# A helical minibinder on the surface of a SUI1 domain

The surface that this binder covers, on a SUI1 domain-containing protein from Pseudomonadota, runs from a lysine-bearing helix, across a glycine- and threonine-rich segment and its neighbouring strands, to a basic loop. Glycines leave the backbone accessible here, so a partner can meet peptide groups as well as side chains. The minibinder has 67 residues and lays two helices against this surface.

Target sequence: MKQRNQAGSTLVYSTEAGGRMCPGCGEPVAGCRCRELAARVPATDGIVRVSHETKGRKGKGVTVVKGVALNAEGLAALGKQLKTACGTGGTVKDGVIEIQGDHRETVIAALVKQGHTVKRAGG

Starting binder sequence: NELEELLDITQDMIDNNFRMILRADRLIERGGSPELDRIFDTLEIIQRILKRIFAIIMRMIRRARNQ

The predicted pose of the binder on its target:
């Protein structure tokens, strides 16, 4: 039986436990849902929102793109396109695209050209 | 396709340096120092150099595609 008296009784899972662990999510490969979840398209209201957020006291900020109705592969591709168009760095995490600096104009233009309905958020 | 591989590597460096800039900025926010300021300023210089390299590679790729 499993220990019921321990909250968060996470098995200290050994890599030799008769199954490989998924490097992406940490679940056993047989029960891994990474491909299934990566295919999911986030529920949105159909409006892509672009904002600029100042991070810290010295940073030049980050252009943030939320609400894109694309799966993980599509978001990664869009993120790459936006980074190239802006000539800067960026990341994609948890359905949000972050582009270094204030590139709201370039990002909005690119998204509109691709057929997205886009609004400036926060201003 | 060696230029495209170089471009991808350069983009990865830009993204990693961007993450370093974000981390340095958070450290400064918590309690800055002249050393942290120097690190941040150096990372910004590196970012400008990497972006310049990226732009050069992009121009080379565009020229090759026009041939």
């Amino acid at each position: 039986m499993k220990q019921r008296n321990q909250a968060g009784s996470t098995l200290v899972y050994s890599t030799e436990a008769g199954g490989r662990m998924c490097p992406g999510c940490g679940e056993p490969v047989a029960g891994c849902r990474c491909r299934e979840l990566a295919a999911r398209v986030p529920a949105t209201d159909g409006i892509v929102r672009v904002s600029h957020e100042t991070k810290g006291r010295k940073g030049k900020g980050v252009t943030v793109v939320k609400g894109v109705a694309l799966n993980a592969e599509g978001l990664a591709a869009l993120g790459k396109q936006l980074k190239t168009a802006c000539g800067t760095g960026g990341t994609v995490k948890d359905g949000v695209i972050e582009i270094q600096g204030d590139h709201r104009e370039t990002v909005i233009a690119a998204l509109v050209k691709q057929g997205h309905t886009v609004k400036r958020a926060g201003g | 396709n060696e230029l495209e591989e170089l471009l991808d590597i350069t983009q990865d460096m830009i993204d990693n340096n961007f993450r370093m800039i974000l981390r340095a900025d958070r450290l400064i926010e918590r309690g800055g120092s002249p050393e942290l300021d120097r690190i941040f300023d150096t990372l910004e210089i590196i970012q400008r150099i990497l972006k310049r390299i990226f732009a050069i590679i992009m121009r080379m790729i565009r020229r090759a595609r026009n041939q």

Every structure and binding outcome described here is computed rather than measured.

In the starting model, the binder's first helix pairs Asp8 and Asp15 with target Lys80 and Lys83, sets Phe18 against the strands, and reaches the target backbone through Gln11, Asp15 and Asp25. On the second helix, Asp41 pairs with target Lys58, while Gln47 and Lys51 hydrogen-bond to target Gln100 and Thr88. Each mutant is made from, and compared with, the best design so far, called the working design.

## Thr88 and the adjoining glycines

When K51Q is applied, the binder's hold on the target should weaken. Binder Lys51 both rests against target Thr88 and hydrogen-bonds to it. Glutamine can also form hydrogen bonds, though it is shorter and uncharged, but this mutant cannot be placed reliably on the target, so the cause is unclear. Lysine stays.

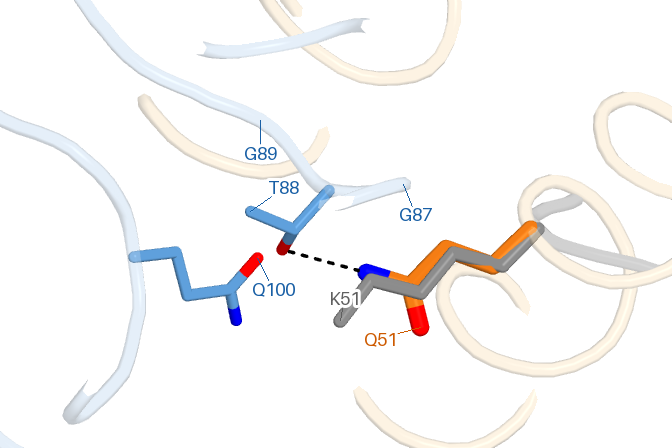
K51Q beside target Thr88 and Gln100, with the old side chain in gray, the new one in orange and target residues in blue. Dashes in these pictures mark polar contacts in a single prediction; the description keeps to bonds found in a majority of the models.

For I14T, the prediction is reduced binding. Ile14, on the binder's first helix, only grazes target Thr88 and Gly89. The mutant yields no dependable arrangement and is dropped; a smaller, more polar side chain may cover this spot too poorly.

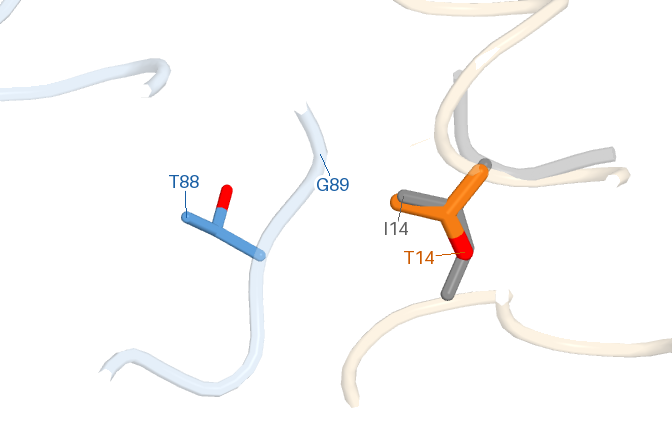
I14T beside target Thr88 and Gly89.

I14M likely makes a better binder than the working design. Binder Met14 settles against target Thr88, perhaps because its long, unbranched chain reaches farther than isoleucine. Elsewhere, binder Phe54 and Met58 gain contact with target Gly87 and Thr84, respectively, while binder Arg19 leaves target Thr91. The replacement is carried forward.

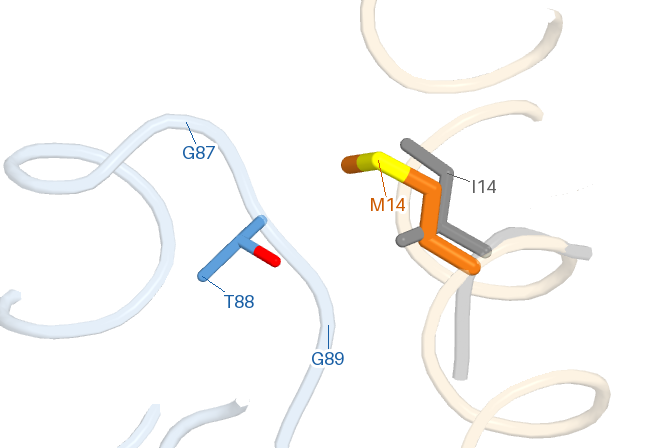
I14M beside target Gly87, Thr88 and Gly89.

Mutant F18L is likely a looser binder than the working design. The ring of binder Phe18 spans target Val62, Gly89, Gly90 and Gln100, whereas leucine keeps only Gly90 and Gln100. A broad, flat ring seems better suited to lying over exposed glycine backbone, and phenylalanine stays.

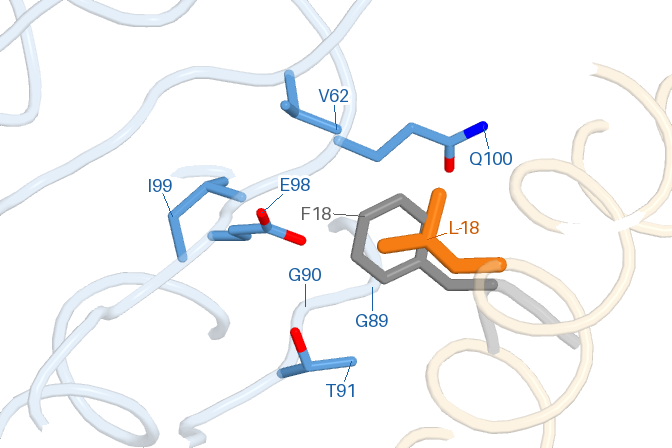
F18L among target Val62, Gly89, Gly90 and Gln100.

## Thr84, Thr88 and the periphery

With K51W+M58K applied, binding is expected to weaken greatly. The replacements remove binder Lys51 from target Thr88 and binder Met58 from target Thr84, and no trustworthy complex emerges. A bulky indole may fit badly, or the relocated charge may be unwelcome; this mutant alone cannot distinguish the two. Neither is kept.

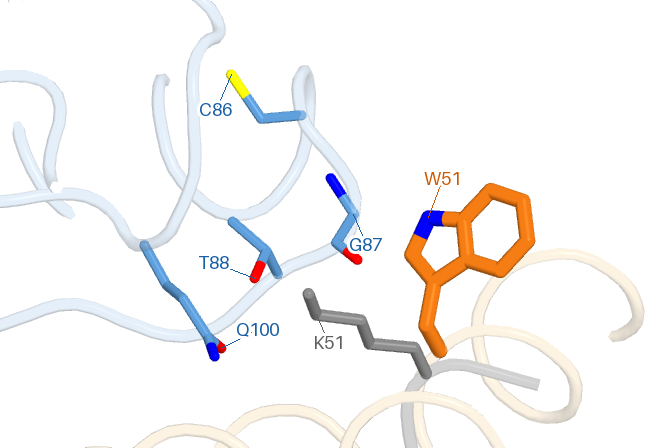
The K51W replacement near target Cys86, Gly87, Thr88 and Gln100.

For L27M+K51Q, the prediction is enhanced binding. Binder position 27, on the first helix, has no lasting target contact as either residue, and Gln51 reproduces lysine's hydrogen bond and packing with target Thr88. These contacts do not explain the gain. Since K51Q alone fares worse in the starting design, its effect may depend on Met27, Met14 or both. Both replacements join the working design.

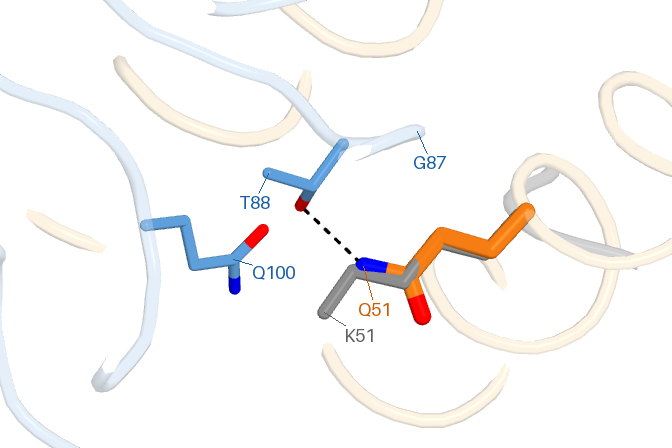
The K51Q replacement near target Gly87, Thr88 and Gln100.

L7Q+R30E likely gives a better binder than the working design. On the binder's first helix, Gln7 brushes target Thr84 where leucine has no steady partner, and position 30 makes no lasting contact before or after. The added negative charge may suit this basic surface, but the contacts reveal little and neither replacement is tested alone. Both are carried forward.

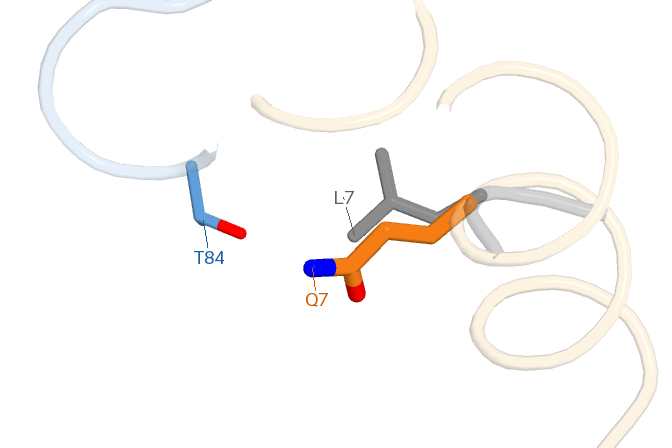
The L7Q replacement near target Thr84.

## The strand face and the target helix

Mutant F18H+Q51L is likely a far looser binder than the working design. Binder Phe18, which by now also touches target Glu98, becomes a smaller, more polar ring, and leucine at 51 cannot make a side-chain hydrogen bond to target Thr88. Either loss could matter, but the mutant's placement is too uncertain to say. It is set aside.

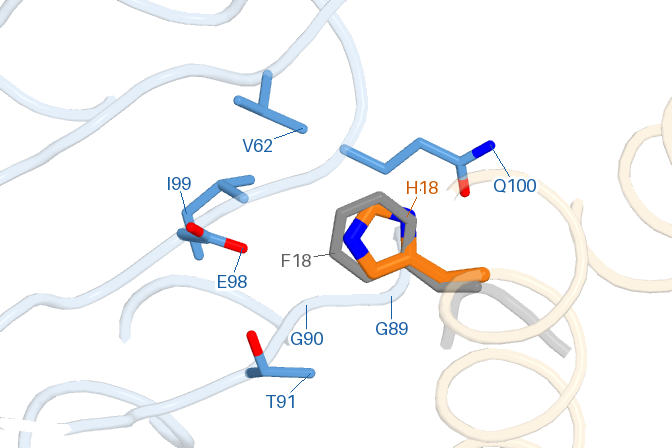
The F18H replacement among target Val62, Gly89, Gly90, Glu98 and Gln100.

When D15H is applied, the association should weaken sharply. Binder Asp15 lies against target Lys83, forms a salt bridge with it and hydrogen-bonds to the backbone of target Gly90. A largely neutral imidazole probably cannot fill both polar roles of the carboxylate. No reliable complex is found, and aspartate stays.

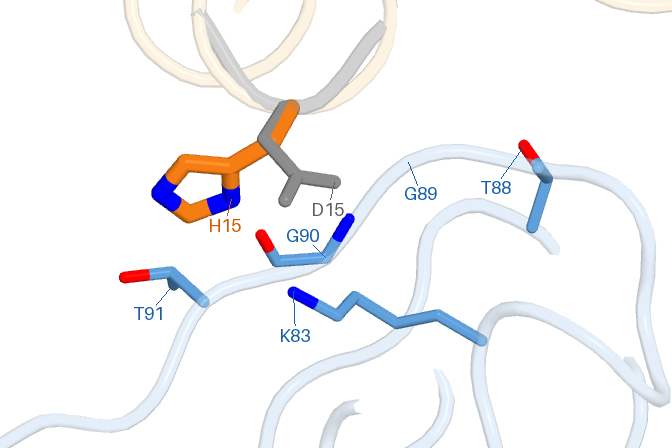
D15H, overlaid on the earlier design's pose, near target Lys83 and Gly90.

For Q7K+Q51D, the prediction is greatly reduced binding. Binder Lys7 skims target Thr84 much as glutamine does. Binder Asp51 abandons target Thr88 for a salt bridge with target Lys60, and binder Met14 loses target Gly87. The new ion pair may be poor compensation for that lost fit, although added positive charge at position 7 could also contribute. Both replacements are discarded.

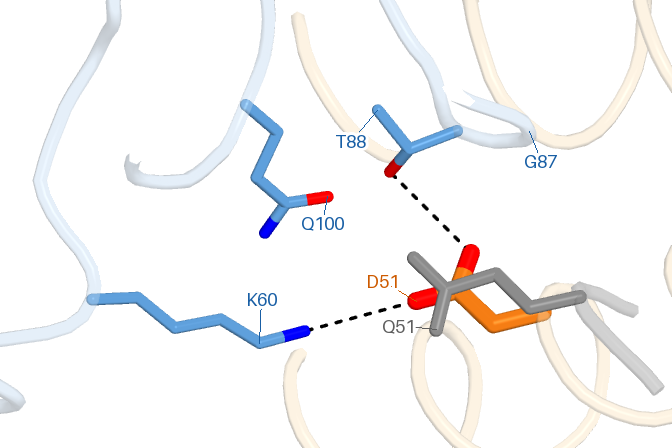
The Q51D replacement near target Lys60, Gly87 and Thr88.

M58K likely leaves binding on par with the working design. Binder position 58 exchanges packing against target Thr84 for a hydrogen bond to its backbone, while binder Arg48 comes close to the similarly charged target Lys60. Methionine is retained. This tolerance points to tryptophan as the likelier problem in K51W+M58K, though the surrounding sequence has since changed.

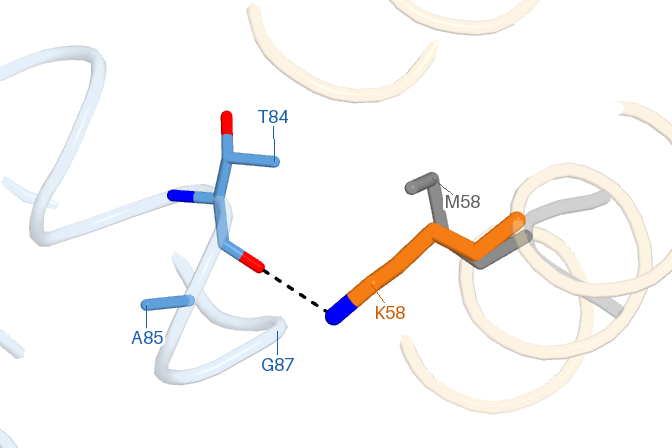
M58K beside target Thr84, Ala85 and Gly87.

Mutant D15A is likely a much looser binder than the working design. Alanine favors helices but offers no side-chain partner for target Lys83 or the Gly90 backbone, and the mutant has no convincing placement. With both a small residue and a ring faring badly here, the carboxylate itself appears to matter. Binder Asp15 remains.

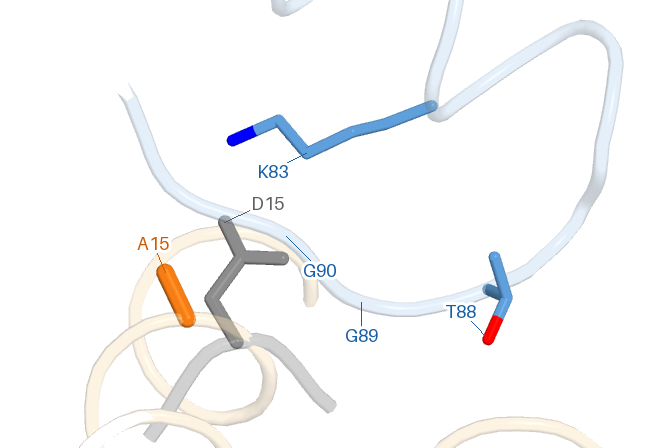
D15A near target Lys83, Thr88, Gly89 and Gly90.

## From Gln100 to the basic loop

With Q7N+F18T applied, binding should weaken. Binder Asn7 loses the light touch on target Thr84, and Thr18 keeps target Gly89 and Gln100 but gives up Val62, Gly90 and Glu98. Binder Leu22 picks up target Val62 and binder Phe40 meets target Gly59, apparently without making up the difference. Loss of the ring is a plausible cause, given F18L, but is not isolated here. Neither replacement is kept.

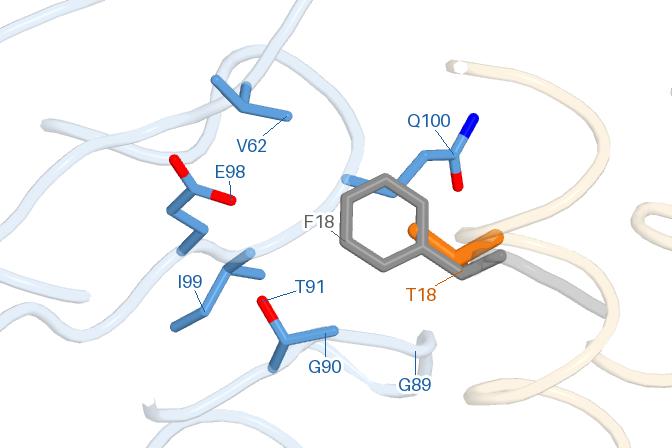
The F18T replacement among target Val62, Gly89, Gly90, Glu98 and Gln100.

For M14H+I28W, the prediction is much poorer binding. Binder His14 touches target Thr88 and Gly89, whereas methionine covers Gly87 and Thr88. Farther along the first helix, Trp28 extends isoleucine's contact with target Arg57 to Gly56 and Lys58. Binder Asp25 now leans on target Arg57 and moves its hydrogen bond from the backbone of Gly56 to that of Lys58. Meanwhile, binder Asp41 loses its salt bridge to target Lys58, and binder Gln51 its hydrogen bond to target Thr88. Those polar losses may outweigh the wider packing, but neither replacement can be blamed alone. The mutant is dropped.

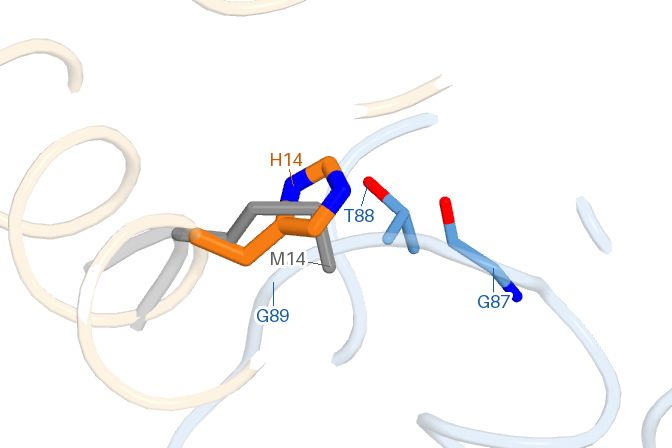
The M14H replacement beside target Gly87, Thr88 and Gly89.

Q47H+Q51N likely binds about as well as the working design. Binder His47 and Asn51 preserve the glutamines' hydrogen bonds and packing with target Gln100 and Thr88, respectively, although binder Asp25 loses its bond to the target Gly56 backbone. Keeping the same partners may be what makes the exchange tolerable. The working design is unchanged.

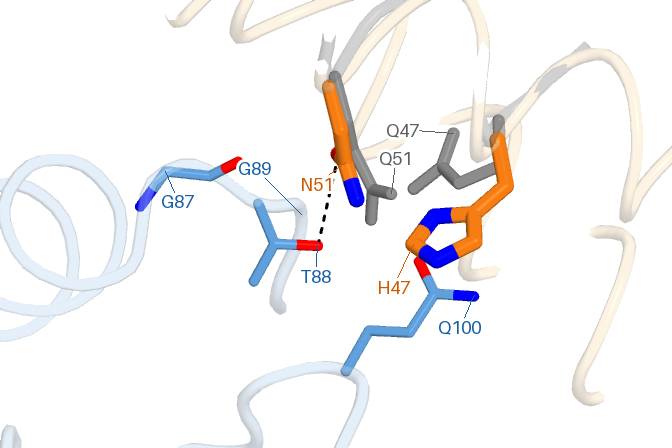
Q47H+Q51N near target Gly87, Thr88, Gly89 and Gln100.

Mutant F18T+Q47H is likely a far looser binder than the working design. Binder Thr18 again reaches only target Gly89 and Gln100. Binder His47 still lies against target Gln100 but redirects its hydrogen bond to Thr88, against which binder Gln51 no longer packs, and binder Asp25 loses its bond to target Gly56. Binder Leu22, Glu29 and Phe40 gain contacts with target Val62, Lys55 and Gly59, respectively. The missing ring probably contributes to the decline, and the rearranged polar contacts may add to it. Neither replacement is adopted.

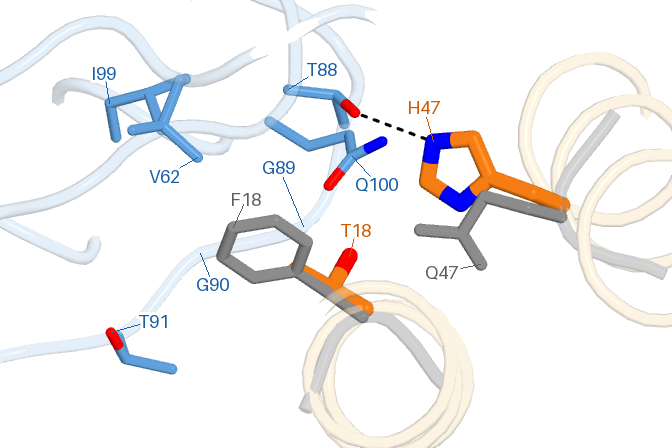
F18T+Q47H among target Val62, Thr88, Gly89, Gly90 and Gln100.

## The whole interface

The best design overall is L7Q+I14M+L27M+R30E+K51Q. It is predicted to bind far better than the starting design, and its interface is modelled with confidence.

Final binder sequence: NELEELQDITQDMMDNNFRMILRADRMIEEGGSPELDRIFDTLEIIQRILQRIFAIIMRMIRRARNQ

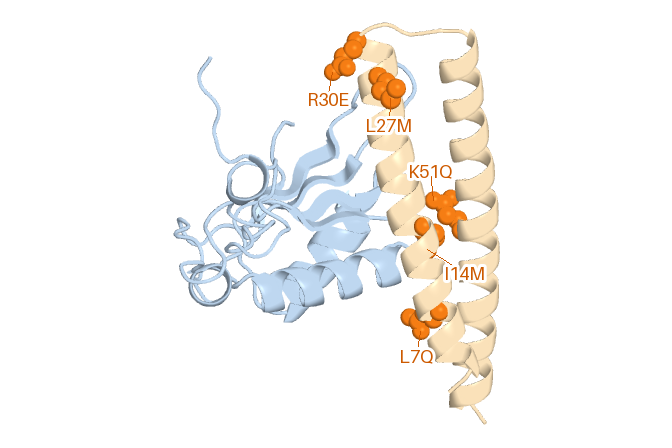
The whole final complex, with the target in pale blue, the binder in pale orange and side chains that differ from the start as orange spheres.

The predictions favor a binder whose first helix offers phenylalanine at 18 to cover the strand face, aspartate at 15 to link target Lys83 with the Gly90 backbone, and flexible, nonpolar methionine at 14 over target Gly87 and Thr88. On the second helix, they favor polar side chains at 47 and 51 that keep hydrogen bonds to target Gln100 and Thr88, with the best choice at 51 depending on context. Position 58 accepts methionine or lysine. Binder Asp8, Asp37 and Asp41 complement target Lys80, Arg57 and Lys58 in the final model, though no mutant tests them directly.

The predictions disfavor removing the carboxylate at 15, shrinking the side chain at 18 and placing threonine at 14. On the less direct evidence of paired replacements, they also argue against histidine at 14, tryptophan at 28, and tryptophan, leucine or aspartate at 51. Extra packing or a new salt bridge appears to be a poor bargain when it costs the established fit around target Thr88.